Researcher: The target is the Staphylococcus aureus protein EsaC: MEVRSGYLRKAEQYNRLEFNLSIALDDVESTAKDVQTAKSSANKDSVSVKGKAPNTLYIEKRNLMKQKLEMLGEDIDKNKESLQKAKGIAGEKASEYFNKAMN

The starting nanobody, numbered sequentially rather than by an antibody scheme, is: QVQLVESGGGLVQAGGSLRLSCAASGRTDSIYAIGWFRQAPGKEREIVGAIFWSGGLTYYADSVRGRVTISRDYAQNTVYLQMNSLKPEDTAVYYCAAVLEDDLPTGRGSDLFTYWGQGTQVTVSS

In silico complex, binder last:
């Protein structure tokens, strides 16, 4: 009884999940663009405009910030990959349950 | 209550195309899914396909094998059945049907759907 009445509802739930994951993917892509912008700004700071060579501490802090931005970009890529996989599974489940409800 | 009115049926040559419309009125904000069904003379009514109202996931029966597409117009509360590569065996009365969120669907296929249109005739000539 619950299996038959539940198929249409399960299909709808997975369809809604797939949609919500697509929104999360859009947010992750927007964040990835922000990180790229921050990386570009960090590179521009490597060109001093004061007419003197930057001191060693300034260069070291800038390089550390660049390293942290690179690590964040890698974490964002991993999250994007996981969300794409989850969205794919949700879509497959939605279609599977919809077929069961209609047959 | 929801009311459904099919339109767009008619006579078409084999290999041709036809687009059916299902206009919904009444409690359209409570629609859960719309299905398209057909019944040929002397045969049982069979599902053609269905669409979830919110999100737009579609289902298509194997018998129409990629020849049909279901879509909707959110502004006009209308669902379309686009049929291509029509064959004489597609000749039938075509119905749209709805289930509302307030209805707890039981059964399978057509039994899930509570509200039905009057149907529109599609005739495919050789």
């Amino acid at each position: 009884m619950e299996v038959r009445s539940g198929y249409l509802r399960k299909a709808e739930q997975y369809n809604r999940l797939e949609f919500n994951l697509s929104i999360a993917l859009d947010d992750v892509e927007s964040t990835a663009k922000d990180v790229q912008t921050a990386k570009s700004s960090a590179n521009k700071d490597s060109v001093s405009v004061k007419g003197k060579a930057p001191n060693t501490l300034y260069i070291e802090k800038r390089n550390l910030m660049k390293q942290k931005l690179e690590m964040l970009g890698e974490d964002i890529d991993k999250n994007k990959e996981s969300l794409q996989k989850a969205k794919g599974i949700a879509g497959e489940k939605a279609s599977e349950y919809f077929n069961k409800a209609m047959n | 209550q929801v009311q459904l009115v099919e339109s767009g049926g008619g006579l078409v040559q084999a290999g041709g195309s036809l687009r059916l419309s299902c206009a919904a009125s009444g409690r359209t904000d409570s629609i859960y899914a719309i299905g398209w069904f057909r019944q040929a003379p002397g045969k049982e009514r069979e599902i053609v396909g269905a669409i979830f109202w919110s999100g737009g996931l579609t289902y298509y029966a194997d018998s129409v094998r990629g020849r049909v597409t279901i879509s909707r117009d959110y502004a006009q509360n209308t669902v379309y059945l686009q049929m291509n590569s029509l064959k004489p065996e597609d000749t039938a009365v075509y119905y749209c049907a709805a289930v509302l969120e307030d209805d707890l669907p039981t059964g399978r296929g057509s039994d899930l759907f509570t509200y039905w249109g009057q149907g529109t005739q599609v005739t495919v000539s050789s």

How does it sit?

Modeller: All structures and binding effects here come from computation, not experiment. Binder Y32 in CDR1 rests on target L8 and E12. In CDR2, A50, F52, L57 and Y59 surround target F98, while framework I47 and CDR3 F113 meet target M102. CDR3 also reaches target R4, A101 and N103.

Researcher: Does Y32I/Y59D make the binder less effective?

Modeller: Yes, it is predicted to be less effective, with no reliable pose. Besides replacing Y32, it removes the Y59 ring that lies against target F98, N99 and M102 and the hydrogen bond to N103. Either substitution could be responsible.

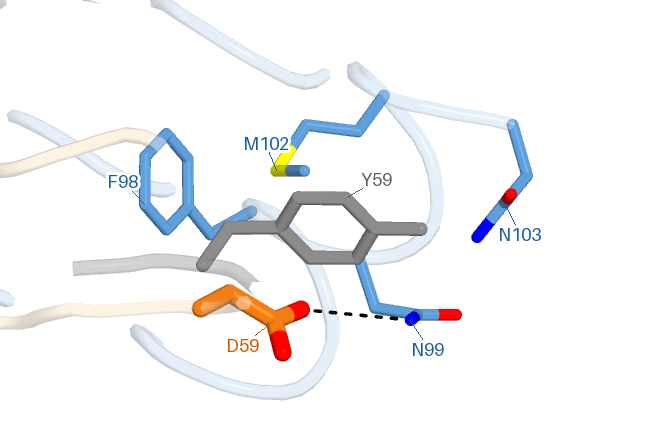
Y59D beside target F98, N99, M102 and N103, with the old side chain gray, the new orange and target residues blue. These views use one predicted model apiece and draw its polar contacts as dashes; only those that persist from model to model count as bonds in the text.

Researcher: Does G107A/G109D bind less well than the parent, our best design so far?

Modeller: No, about as well in the model, so the parent stays. The pose shifts, and binder 109 trades a backbone hydrogen bond with target A101 for bonds to V3 and R4. Binder A107 only grazes the target's N-terminus.

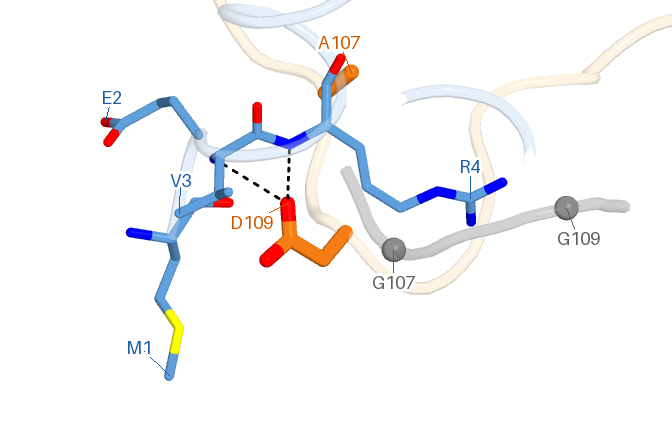
G107A/G109D near target M1 to R4, with the old binder overlaid on the new pose.

Researcher: Is S54E/L112I favourable or unfavourable?

Modeller: Neither; it is predicted to be neutral and is dropped. Binder E54 gains a backbone hydrogen bond to target N15, and I112 touches target A101 as leucine does.

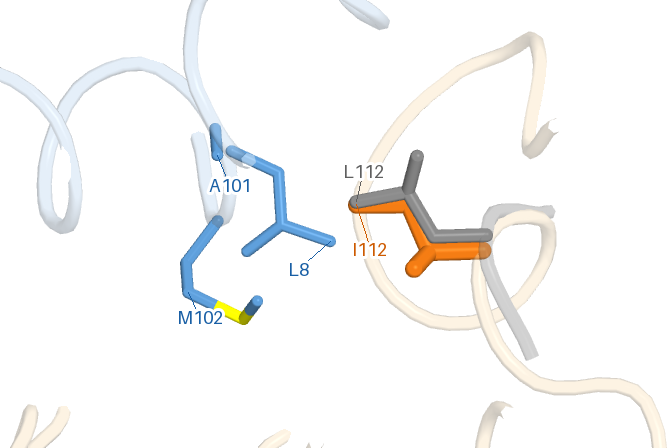
L112I with target L8, A101 and M102.

Researcher: Gain, loss or no change from I51V/G109D?

Modeller: A large predicted gain, making this the parent. Binder 51 still only brushes target F98, while 109 loses its bond to target A101 and skims V3 and R4. Elsewhere, the binder's G55 and L57 backbones gain hydrogen bonds to target N15, and binder L104 meets target R9. The benefit may be indirect, and neither substitution can claim it alone.

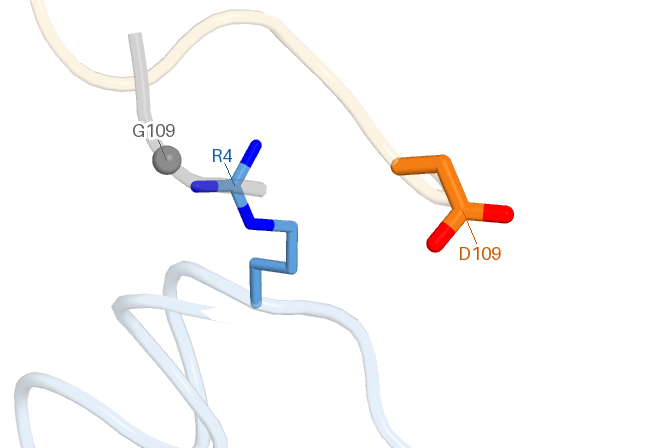
G109D near target R4, with the old binder overlaid on the new pose.

Researcher: True or false: E101I/G107S binds less tightly than the parent.

Modeller: False; predicted binding is roughly equal, and the parent stays. Binder E101's salt bridge to target R9 disappears, as do binder P105's contacts with target S5, suggesting these are dispensable. Binder S107 makes no lasting contact.

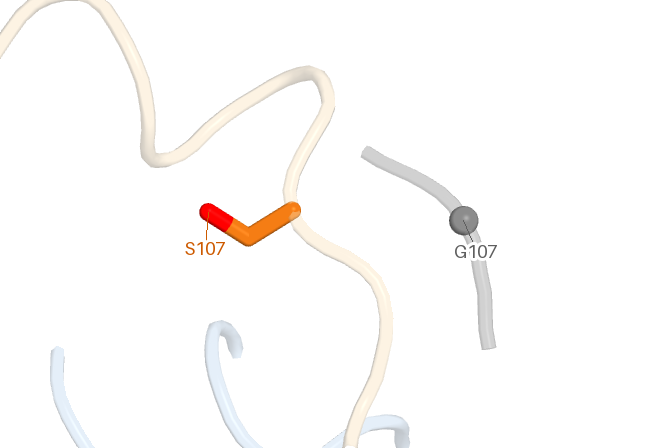
G107S, with the old binder overlaid on the new pose and no target residue close enough to draw.

Researcher: Does G56S/T106M make the binder less effective?

Modeller: No, it is modelled as equally effective, and is not kept. Binder 56 still grazes target N15, and 106 stays free. Two backbone bonds to target N15 and the salt bridge to R9 vanish without evident cost.

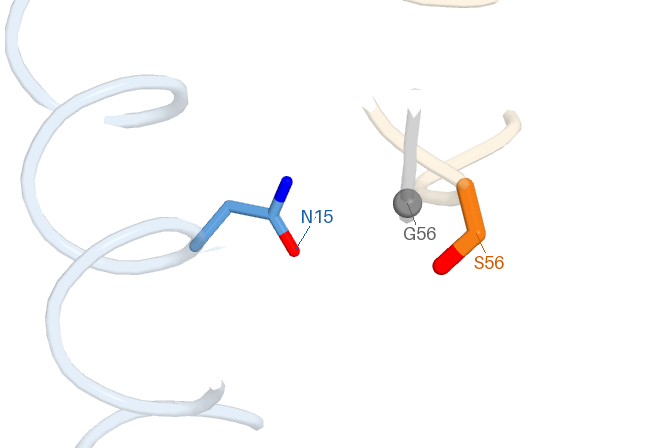
G56S beside target N15.

Researcher: Does S54K/G55F bind less well than the parent?

Modeller: No, it is predicted to bind better and becomes the parent. Binder F55 keeps glycine's backbone bond to target N15 and spreads its ring over E12, N15, R16 and F19. Binder K54 has no stable contact, so the added packing is the likelier cause, though this round does not isolate it.

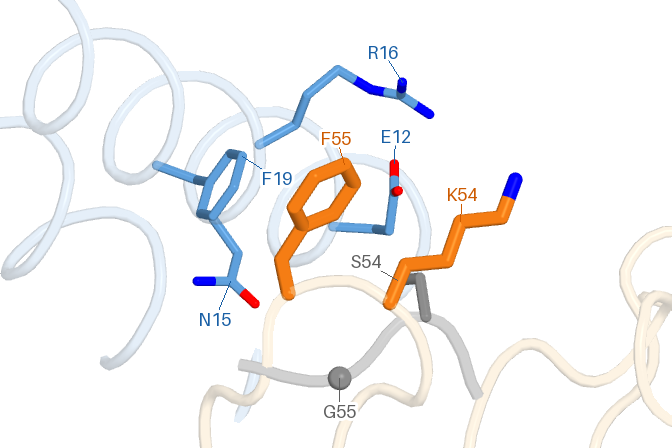
S54K/G55F with target E12, N15, R16 and F19.

Researcher: Is T58D/T106Y favourable or unfavourable?

Modeller: Strongly unfavourable in the prediction. Both positions touch the target only lightly, before and after. Binder F52 loses its packing on target N15, binder F55 its bond there, and binder A50 moves from target F98 to M102. These changes do not clearly explain so large a loss.

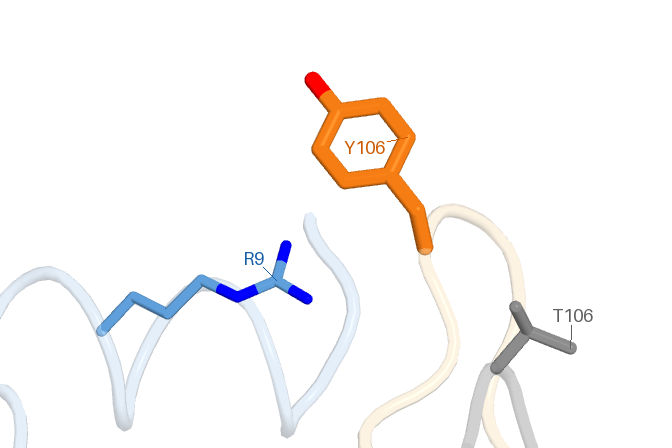
T106Y near target R9, with the old binder overlaid on the new pose.

Researcher: Gain, loss or no change from F55L/F113I?

Modeller: A large predicted loss, leaving no dependable pose. Binder F55 covers the target helix from E12 to F19, and binder F113 meets target M102. Smaller aliphatic side chains may cover one or both patches poorly.

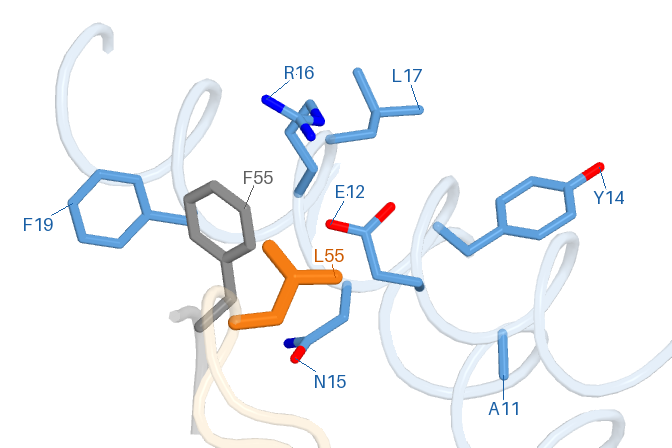
F55L near target E12, N15, R16 and F19, with the variant overlaid on the earlier pose.

Researcher: True or false: L57I/V99Y binds less tightly than the parent.

Modeller: True, far less tightly by prediction, and its placement is uncertain. Binder L57 fits among target N15, A94 and F98, while binder V99 skims target L8. Isoleucine's branching near the backbone or tyrosine's bulk could spoil the fit.

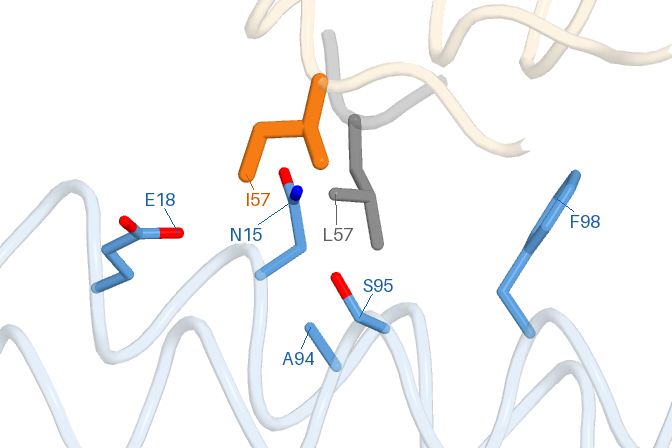
L57I among target N15, A94 and F98.

Researcher: Does Y59R/D109N make the binder less effective?

Modeller: No, about equally effective in the model, so the parent stays. The pose shifts: binder R59 leaves target N99, M102 and N103, keeps F98, hydrogen-bonds to N15 and S95, and forms a salt bridge with E18. These polar contacts may offset the losses. Binder 109 gives up its light touch on target R4.

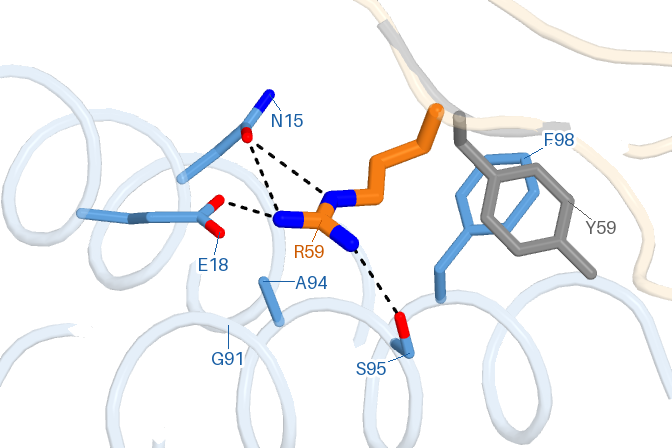
Y59R with target N15, E18, S95 and F98, the old binder overlaid on the new pose.

Researcher: Does F55R/L57Y bind less well than the parent?

Modeller: Yes, it is predicted to bind far less well, with no trustworthy pose. Both hydrophobic residues flanking target N15 change, possibly putting a positive charge near target R16 and too much bulk beside F98.

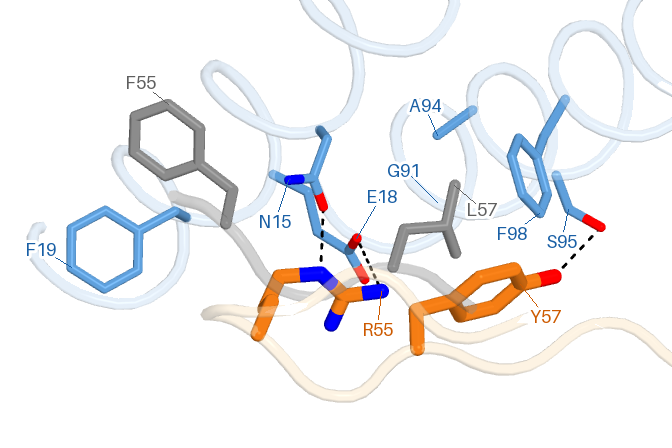
F55R/L57Y with target N15, F19, A94 and F98.

Researcher: Is F55R/L57R favourable or unfavourable?

Modeller: Strongly unfavourable as computed, and no clear pose emerges. Flexible, charged arginines probably replace the parent's packing on target F19, A94 and F98 poorly.

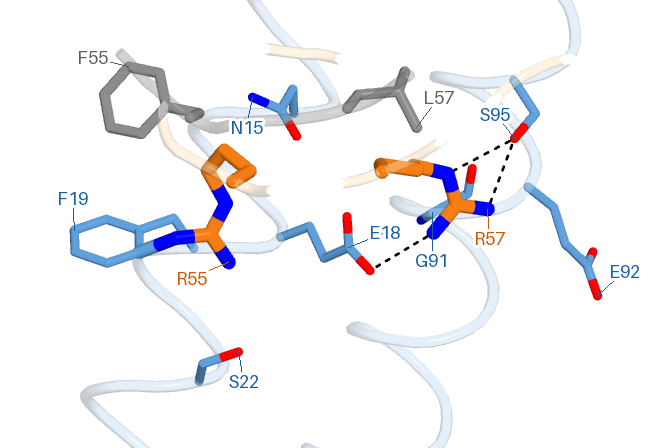
F55R/L57R near target N15, E18, F19 and E92.

Researcher: Gain, loss or no change from Y32F/F55L?

Modeller: A predicted loss. Binder F32 retains tyrosine's packing on target L8 and E12. Binder L55 still meets target N15, R16 and F19 but loses E12, and binder 55 and 57 both lose their backbone bonds to target N15. That points tentatively to F55L.

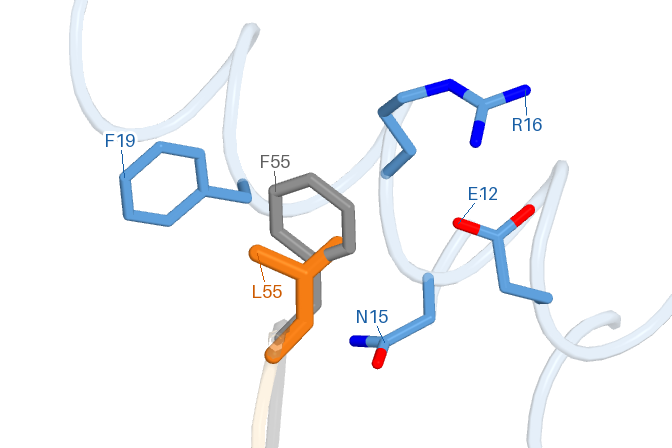
F55L with target E12, N15, R16 and F19.

Researcher: True or false: L57F/L104N binds less tightly than the parent.

Modeller: True; expected binding is far weaker, and the pose is unresolved. A ring may not fit leucine's space between target N15, A94 and F98, although replacing binder L104, which leans on target R9, could also matter.

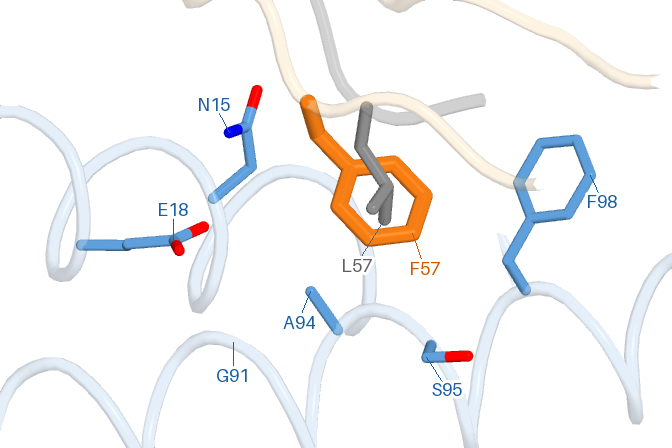
L57F among target N15, A94 and F98.

Researcher: Does R108L/L112Y make the binder less effective?

Modeller: Yes, far less effective in the prediction, without a convincing pose. Binder R108 has no persistent contact in the parent, whereas L112 sits against target R4 and S5. Crowding by tyrosine is plausible but unproven.

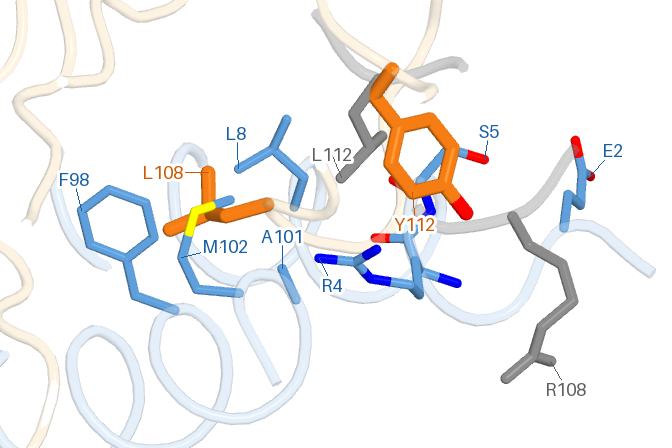
R108L/L112Y near target R4, S5, L8 and A101, with the variant overlaid on the earlier pose.

Researcher: Does L57Y/G107D bind less well than the parent?

Modeller: Yes, far less well in the model, which cannot place it reliably. Binder G107 only grazes target M1. Every variant replacing binder L57 fares badly, suggesting its site beside target F98 needs leucine's shape, though each carries a second substitution.

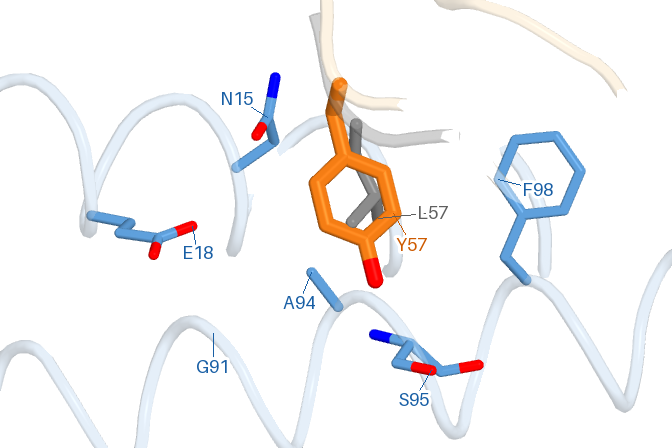
L57Y among target N15, A94 and F98.

Researcher: Is V51I/F55R favourable or unfavourable?

Modeller: It is predicted to be strongly unfavourable. Binder R55 forms a salt bridge with target E12 but lies close to the positive R16, and the backbone bonds from binder 55 and 57 to target N15 disappear. Repulsion may contribute, as may restoring binder I51, although that position still just brushes target F98.

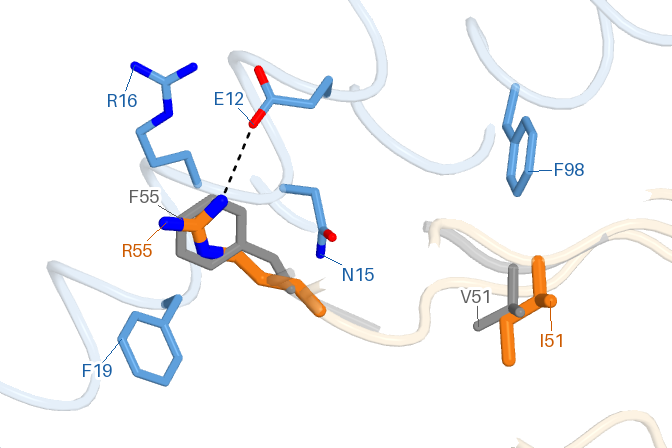
V51I/F55R with target E12, N15, R16, F19 and F98.

Researcher: Gain, loss or no change from F52L/G107A?

Modeller: A predicted gain, and both are kept. Binder L52 touches the same target residues as phenylalanine: L8, A11, E12, N15 and F98. Binder A107 skims target E2 and S5. Binder A50, V99 and D109 gain packing on target M102, L8 and E2 respectively, while binder F55 loses target E12 and its bond to N15. The binder may settle more snugly, through either substitution.

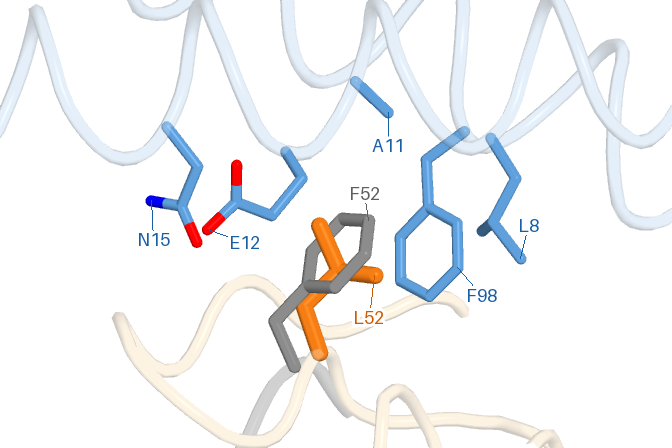
F52L with target L8, A11, E12, N15 and F98.

Researcher: Which design is best overall?

Modeller: The I51V/F52L/S54K/G55F/G107A/G109D variant is predicted to bind far better than the start, with moderate confidence in its interface. Its sequence is: QVQLVESGGGLVQAGGSLRLSCAASGRTDSIYAIGWFRQAPGKEREIVGAVLWKFGLTYYADSVRGRVTISRDYAQNTVYLQMNSLKPEDTAVYYCAAVLEDDLPTARDSDLFTYWGQGTQVTVSS

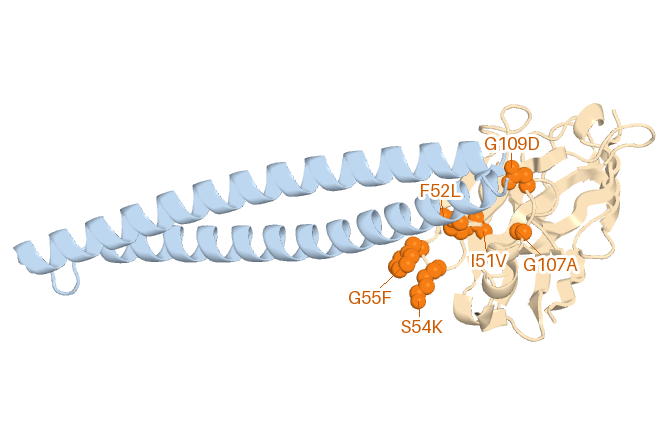
The final complex, with the target pale blue, the binder pale orange and side chains differing from the start as orange spheres.

Researcher: What does this target want from a binder?

Modeller: The predictions favour well-fitted hydrophobic side chains in CDR2: leucine at 52 between target L8 and F98, phenylalanine at 55 over target N15, R16 and F19, and leucine at 57 against target N15, A94 and F98. Aromatics at binder 32, 59 and 113 cover target L8, E12 and M102, though arginine at 59 is tolerated in a shifted pose. Binder L112 and D109 hold the target's N-terminal stretch, with D109's benefit seen only alongside V51.

They disfavour arginine or leucine at binder 55, replacing L57, and the pairs Y32I/Y59D, T58D/T106Y and R108L/L112Y. Since substitutions come in pairs, single-position preferences remain inferences, but shape and packing appear to matter more than added salt bridges.